Changing a minibinder against a methyltransferase, one residue at a time

A tryptophan lay at the heart of this site, with several binder residues gathered around it. It belonged to the target, a class I SAM-dependent methyltransferase from an Omnitrophica bacterium. All structures and binding effects here were computed, and experiments might tell a different story.

Target sequence: MICPLCQTADSEHVHQRTDKSYGRRDYYRCGRCRIIFLSPDQLLTPDQERARYDLHQNHPEDHGYVDFLNQLIEPLSKLLPAGARGLDYGCGPGPTASVLLRRLGFETLVYDPVYYPEDNLLEESYDFVTCTETVEHFYHPRREWERFAQLVKREGGLLGIMTGMYRDVESFRDWWYHREPTHVNFYHADTWPWIAAEWGWRVLHQTERVVILGH

Starting binder, 91 residues: MLEEAFNKLYKILMSPDSSAKEAYKALKDFALAAMELYKKGESLEEVKKFPMHLIRQVNHEEMLDDPEIFEKDSEEKKAFKEFRRYFLGYR

Folding the sequences together gives this model.
């Protein structure tokens, strides 16, 4: 089984379950970059994925979601120079991270391939890119991480990621996070140093749900 | 009561090793507390102040048929289905 992030053929089967609505789901762990990923032939169809996403609307004035996003935005804002300009990648139907960043004085554009598909914004580079609750949905994570490397300025650019991270294979098997049908890649704390080395970044901040990478 | 139920749910959602059953039980508790307020005439906006996006991620069909979560045809199961309809976008 080929890893969709690092592309090595060194992945082992670690979990199988049958979902009442979506059928069999087989999970593999890459021996190199440590992500766990769903078998590619078991990914949801675009219609199934869209139907699930349409249940996930956000509102900018959602105070509980603001506190959640501040886990990334607060440490990121302390690292950014005044007037930094960025992109919130995978913003969803109701962009919230960009609103918070703009309130802090950072010009923040939004991109989402479904809801905000302004592809010309992907031709630029930014002082920062945020990607919250999104990387676990990437069907082609290698391509998306290569895109992050182009979007983040080589001099001083920052990449802020927010995603659930599994602890180990044993706890992953019972973990609620993979029961969400649109979650198809699961990052580990050890994945971030590998990503940093692969694309020439450093890990500047890391918690159990947040990582900030920089050049 | 509702905030306390949410804080318990949130802690479980943020854990890297919380089981699906723990998450489902915490979601049930939050949903039932929300429906208590709704039945007493509280507005939908009081419940929507909580991060519905995160809460929706735990809502899975298999929890409805799990006897550790709901007794068959119980009033709690009916109330939870109403919660999903009013707050999680179900029809």
């Amino acid at each position: 089984m080929i890893c969709p992030l690092c592309q090595t053929a060194d992945s082992e089967h670690v979990h199988q379950r049958t979902d009442k609505s979506y059928g069999r789901r087989d999970y593999y762990r890459c021996g190199r970059c440590r992500i766990i990923f769903l078998s590619p032939d078991q990914l949801l169809t675009p219609d199934q994925e869209r139907a699930r996403y349409d249940l996930h609307q956000n509102h900018p004035e959602d105070h509980g979601y603001v506190d959640f996003l501040n886990q990334l935005i607060e440490p990121l804002s302390k690292l950014l120079p005044a007037g930094a300009r960025g992109l919130d990648y995978g913003c969803g139907p109701g962009p919230t991270a960009s609103v918070l960043l703009r309130r802090l004085g950072f010009e923040t554009l939004v991109y989402d391939p479904v809801y905000y598909p302004e592809d010309n914004l992907l031709e630029e580079s930014y002082d920062f890119v945020t990607c919250t609750e999104t990387v676990e949905h990437f069907y082609h994570p290698r391509r998306e991480w290569e895109r992050f490397a182009q979007l983040v300025k080589r001099e001083g650019g920052l990449l802020g990621i927010m995603t659930g991270m599994y602890r180990d294979v044993e706890s992953f098997r019972d973990w609620w996070y993979h029961r969400e049908p649109t979650h198809v890649n699961f990052y580990h704390a050890d994945t971030w140093p590998w990503i940093a080395a692969e694309w020439g970044w450093r890990v500047l901040h890391q918690t159990e749900r947040v990582v900030i990478l920089g050049h | 009561m509702l905030e306390e139920a949410f804080n318990k749910l949130y802690k479980i959602l943020m854990s890297p090793d919380s089981s699906a059953k723990e998450a489902y039980k915490a979601l049930k508790d939050f949903a039932l507390a929300a429906m208590e307020l709704y039945k007493k005439g509280e507005s939908l906006e009081e419940v929507k102040k909580f991060p519905m996006h995160l809460i929706r991620q735990v809502n899975h069909e298999e929890m409805l048929d799990d006897p550790e979560i709901f007794e068959k045809d119980s009033e709690e199961k009916k109330a939870f289905k109403e919660f999903r309809r009013y707050f999680l976008g179900y029809r």

That tryptophan, Trp176, met the binder's Leu13, Ala20, Ala23, Gln57 and Val58. The target also offered aromatic surface at Tyr65 and Phe68, and salt bridges through Arg17, Lys20, Arg167 and Arg179. Each mutant carried one change to the binder and was compared with the baseline, the best design up to that point.

Ser19→Asp left predicted binding level. This loop serine had grazed the target's Asp174 and Trp176. Aspartate lay more fully against Asp174, but an acid offers another acid little attraction.

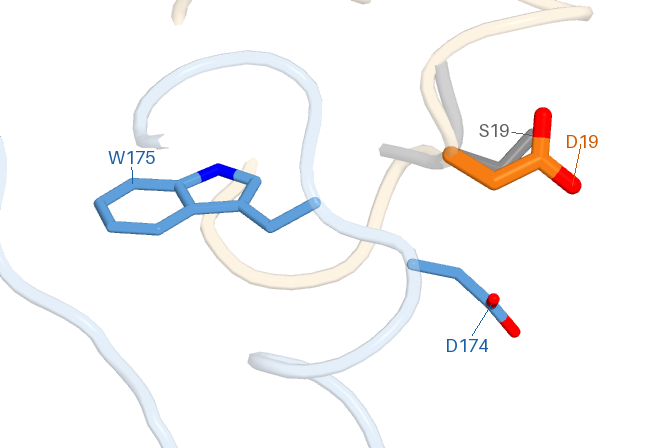
Ser19→Asp with the target's Asp174 and Trp175, showing the old side chain in gray, the new one in orange and target residues in blue. These views use one predicted model apiece and draw its polar contacts as dashes; some don't hold up in repeat predictions, and the text doesn't count them.

Leu88→Ile, in helix 6, made no appreciable predicted difference. Leucine had brushed the target's Leu55, and its isomer brushed Leu55 and His56. The binder's Tyr90 added a hydrogen bond to the target's Arg52, without evident benefit.

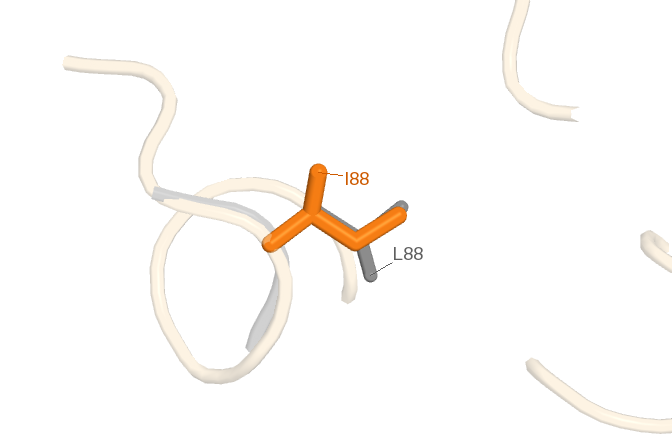
Leu88→Ile, with no target residue near enough to be drawn.

Gln57→Glu gave a predicted gain. In helix 4, glutamine had rested against the target's Trp176, whereas glutamate met Glu180 and hydrogen-bonded to His183. A carboxylate is a strong hydrogen-bond acceptor, which may have outweighed its closeness to the target's negatively charged Glu133 and Glu136. This mutant became the baseline.

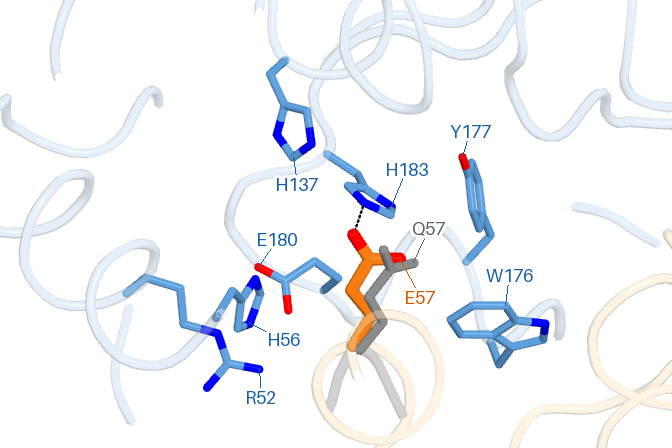
Gln57→Glu among target residues including Trp176, Glu180 and His183.

Ala23→Val brought a large predicted loss. Both side chains touched the target's Trp176 from helix 2, but valine's branched bulk probably did not fit where a methyl group had. Although new contacts formed elsewhere, the binder's Leu13 lost its backbone hydrogen bond to Trp176, and its His53 and His60 parted from Phe68 and Asp19. Alanine stayed.

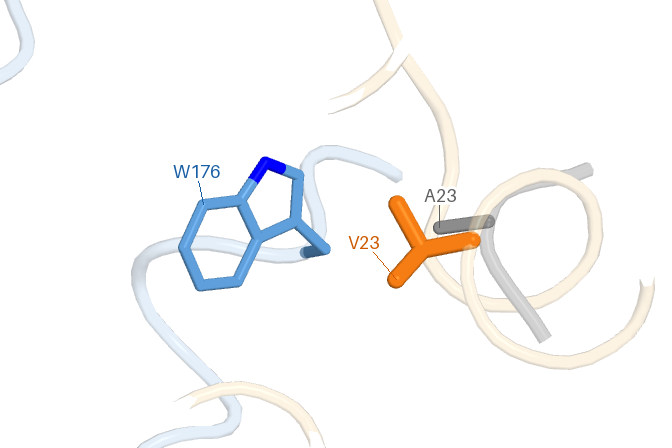
Ala23→Val beside the target's Trp176.

With Lys49→Gln, the prediction held steady. This helix 3 lysine had shared a main-chain hydrogen bond with the target's Gly64, which glutamine only skimmed. Neither that bond nor the charge seemed essential.

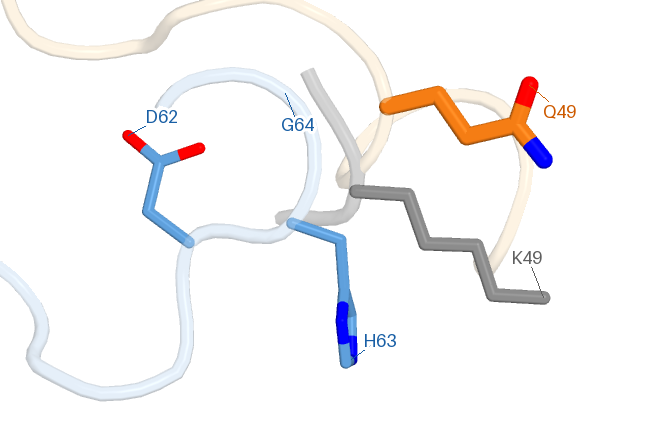
Lys49→Gln with the target's Asp62, His63 and Gly64.

His53→Tyr was neutral in the prediction. Histidine, in helix 4, had lain against the target's Tyr65 and Phe68. The larger ring kept Tyr65 and exchanged Phe68 for Glu133, apparently an even trade.

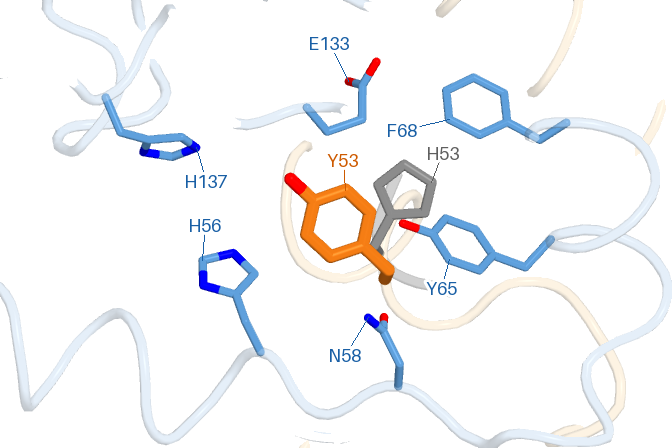
His53→Tyr among target residues including Tyr65, Phe68 and Glu133.

Lys48→Leu yielded neither a predicted gain nor a loss. A glancing contact from helix 3 to the target's Asp62 gave way to an equally light one with His59, so leucine had little surface to bury.

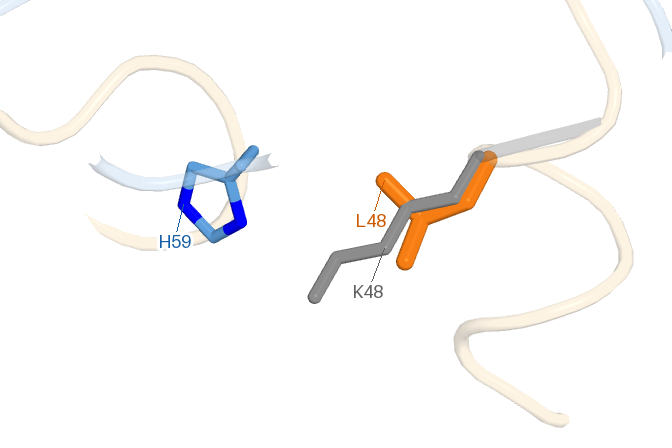
Lys48→Leu near the target's His59.

For Arg56→Phe, predicted binding stayed about the same. From helix 4, arginine had touched the target's His56 and hydrogen-bonded to Arg52, Leu55 and Gln57. Phenylalanine gave up those bonds and laid its ring against Arg52, Leu55 and His56, so packing may have compensated.

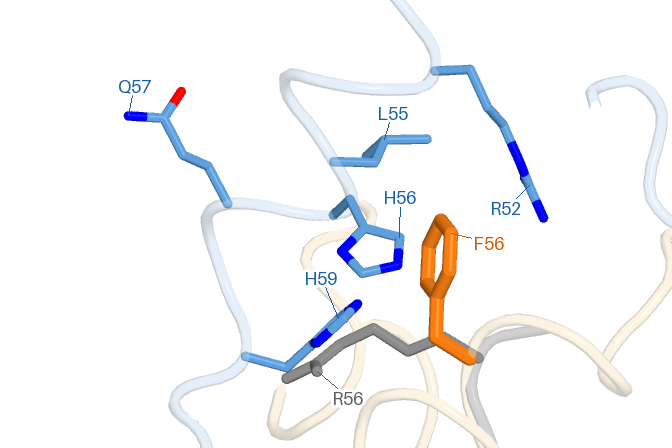
Arg56→Phe with target residues including Arg52, Leu55 and His56.

Ser15→Ala had no clear predicted effect. This loop position hydrogen-bonded to the target's Trp175 through its backbone, which alanine did just as serine had. The hydroxyl appeared dispensable.

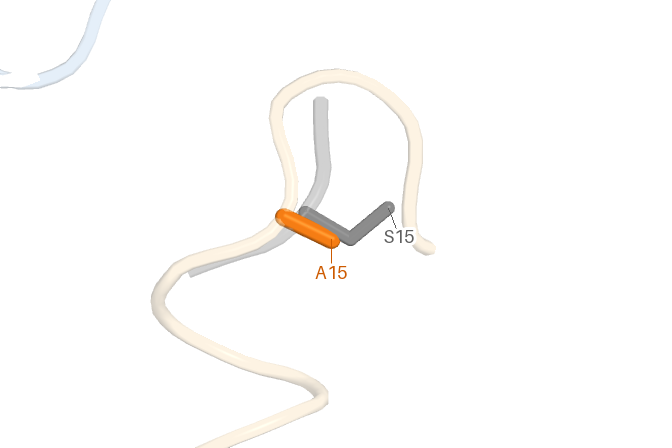
Ser15→Ala, with no target residue within drawing range.

Tyr90→Phe came out even in predicted binding. Either ring, near the binder's C-terminus, leaned on the target's Leu55, a nonpolar contact that needed no hydroxyl.

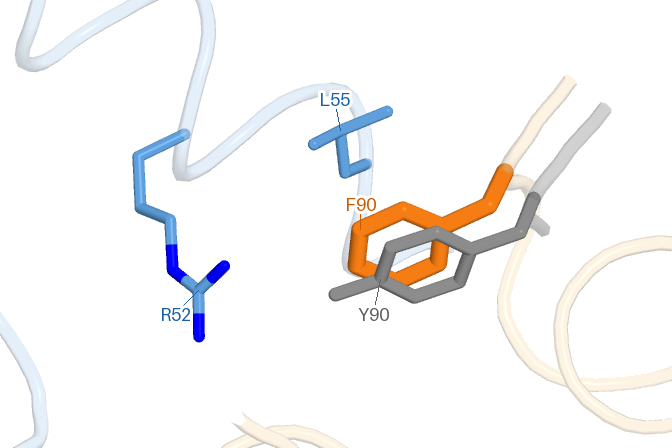
Tyr90→Phe beside the target's Arg52 and Leu55.

Lys49→Tyr left the prediction essentially unchanged. As with glutamine, the main-chain bond to the target's Gly64 disappeared, and the ring merely grazed Gly64 and Tyr65. Charged, polar and aromatic residues had all served about equally here.

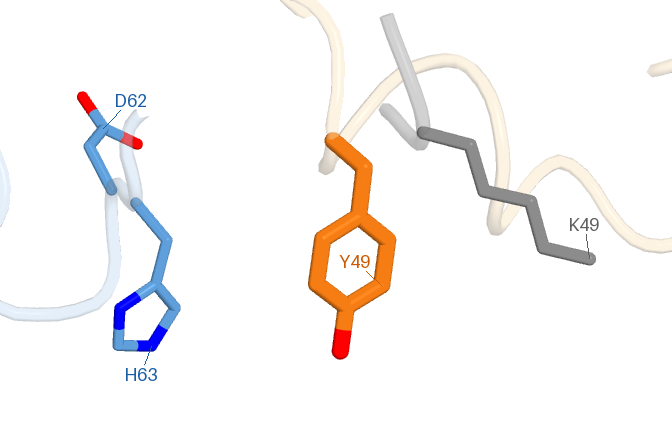
Lys49→Tyr near the target's Asp62 and His63.

Leu13→Arg produced a predicted loss. In helix 1, leucine had nestled against the target's Trp176 and hydrogen-bonded to it through the backbone. Arginine still touched the ring and made a salt bridge with Glu133, but it lost the backbone bond and brought its positive charge near the target's Arg209. A nonpolar side chain probably suited this spot better, and leucine was kept.

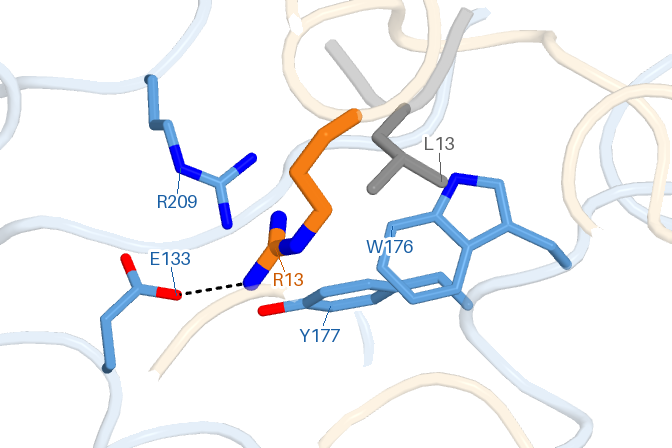
Leu13→Arg with the target's Glu133, Trp176, Tyr177 and Arg209.

Arg84→Met delivered a predicted gain. Neither side chain, in helix 6, kept a lasting contact with the target. Elsewhere, the binder's Pro16, Ser18 and Met52 gained backbone hydrogen bonds to Trp175, Trp176 and Asp62, while its Tyr10, Leu13 and Lys49 lost contacts. The Pro16 and Ser18 bonds had also appeared in mutants that brought no gain, so the contacts did not explain this result. Methionine may have acted through the binder's own fold. It joined Glu57 in the new baseline.

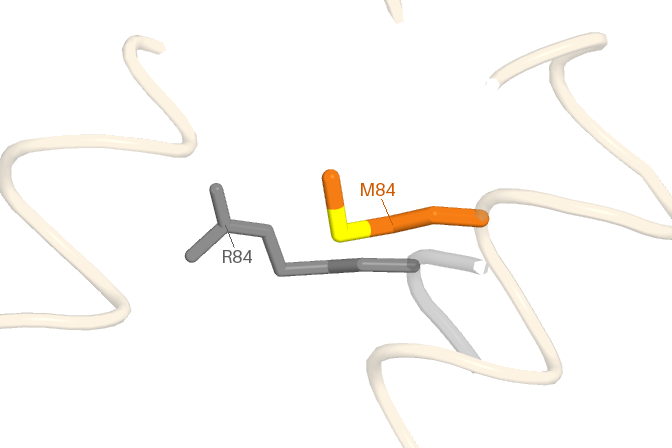
Arg84→Met, with no target residue close enough to show.

His53→Pro made little predicted difference. In this baseline, histidine had hydrogen-bonded to the target's Asp62 and Glu133 and touched Tyr65. Proline, which has no hydrogen-bond donor, simply sat against Asp62 and Tyr65. Its place near the start of helix 4, where proline is often tolerated, may have helped.

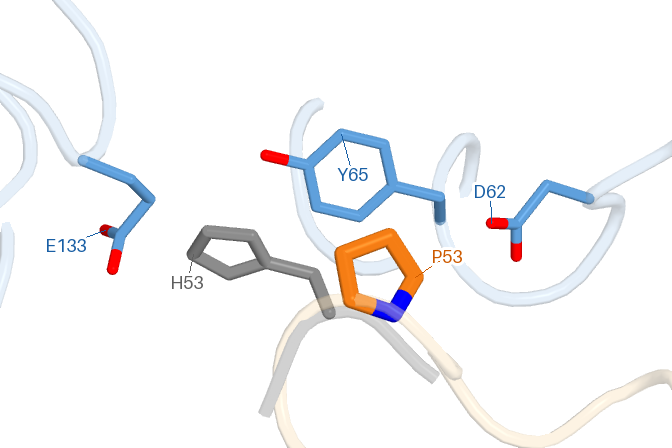
His53→Pro with the target's Asp62, Tyr65 and Glu133.

Leu13→Glu led to a predicted loss. Glutamate still reached the target's Trp176, but the binder's His53 lost its hydrogen bond to Glu133, and its Glu61 lost a salt bridge with Arg52. Both charges had now done worse than leucine, suggesting that its hydrophobic fit against the tryptophan was what mattered. The baseline stood.

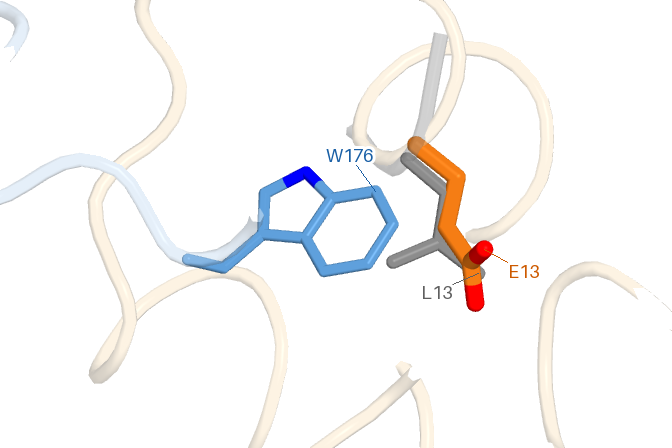
Leu13→Glu against the target's Trp176.

With Tyr86→Arg, predicted binding was on a par with the baseline. Tyrosine had only just reached the target's Pro60 from helix 6, and arginine found no stable partner, so little was given up.

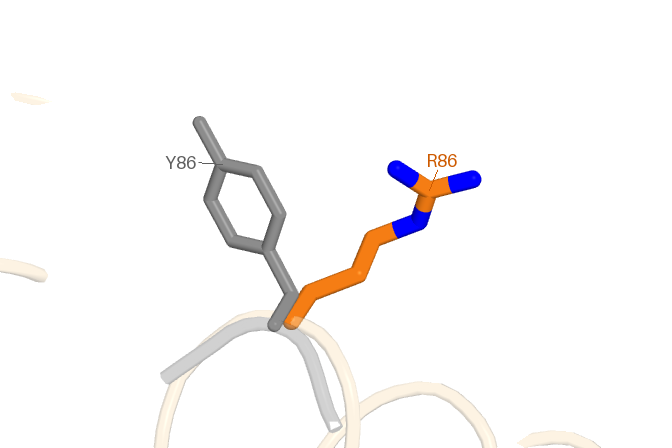
Tyr86→Arg, with no target residue near enough to appear.

Arg56→Lys registered as neutral in the prediction. Arginine had by now formed a salt bridge with the target's Asp62. Lysine kept the charge but lay against His56 instead, and the binder's His53 lost its hydrogen bond to Glu133. Neither interaction appeared indispensable.

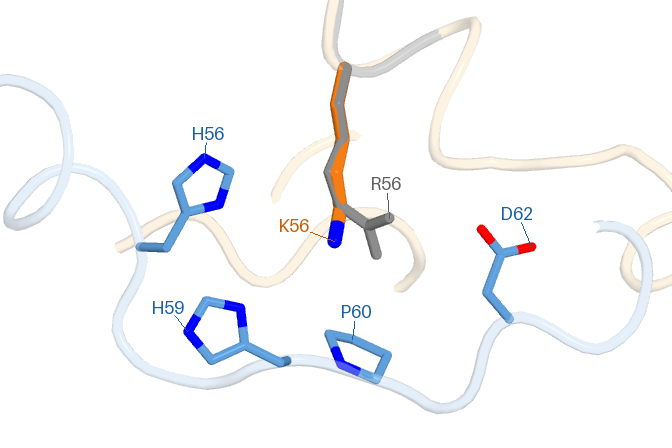
Arg56→Lys with the target's His56, His59, Pro60 and Asp62.

The best design overall carried just Gln57→Glu and Arg84→Met. It showed a large predicted gain over the start, with a confidently modelled interface.

Final binder: MLEEAFNKLYKILMSPDSSAKEAYKALKDFALAAMELYKKGESLEEVKKFPMHLIREVNHEEMLDDPEIFEKDSEEKKAFKEFMRYFLGYR

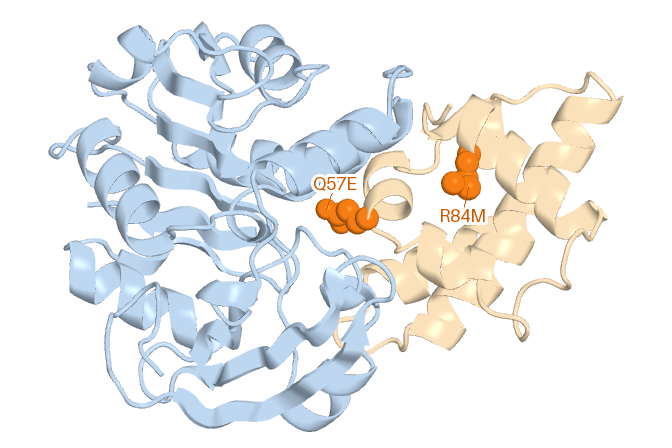
The final complex, with the target in pale blue, the binder in pale orange and the changed side chains, Glu57 and Met84, as orange spheres.

The predictions favored a close, nonpolar fit around the target's Trp176, with leucine at binder position 13 and a small alanine at 23, supported by Ala20 and Val58. The binder's stretch from Ser15 to Ala20 held the target's Asp174, Trp175 and Trp176 through backbone hydrogen bonds, and its Met14, Pro51 and Leu54 covered Phe68. Its acidic Asp17, Glu61, Glu62 and Asp65 paired with the target's Arg167, Arg52, Arg17, Arg179 and Lys20. Most of these supporting positions were never varied, so their value was inferred from structure alone.

The predictions also preferred glutamate to glutamine at binder position 57, which in the final model touched the target's Trp176 and His183 and formed a salt bridge with Arg209. Methionine was preferred to arginine at 84, away from the interface. Positions 15, 19, 48, 49, 53, 56, 86, 88 and 90 tolerated the changes tried. What the predictions argued against was a charge of either sign at 13 and, most strongly, extra bulk at 23.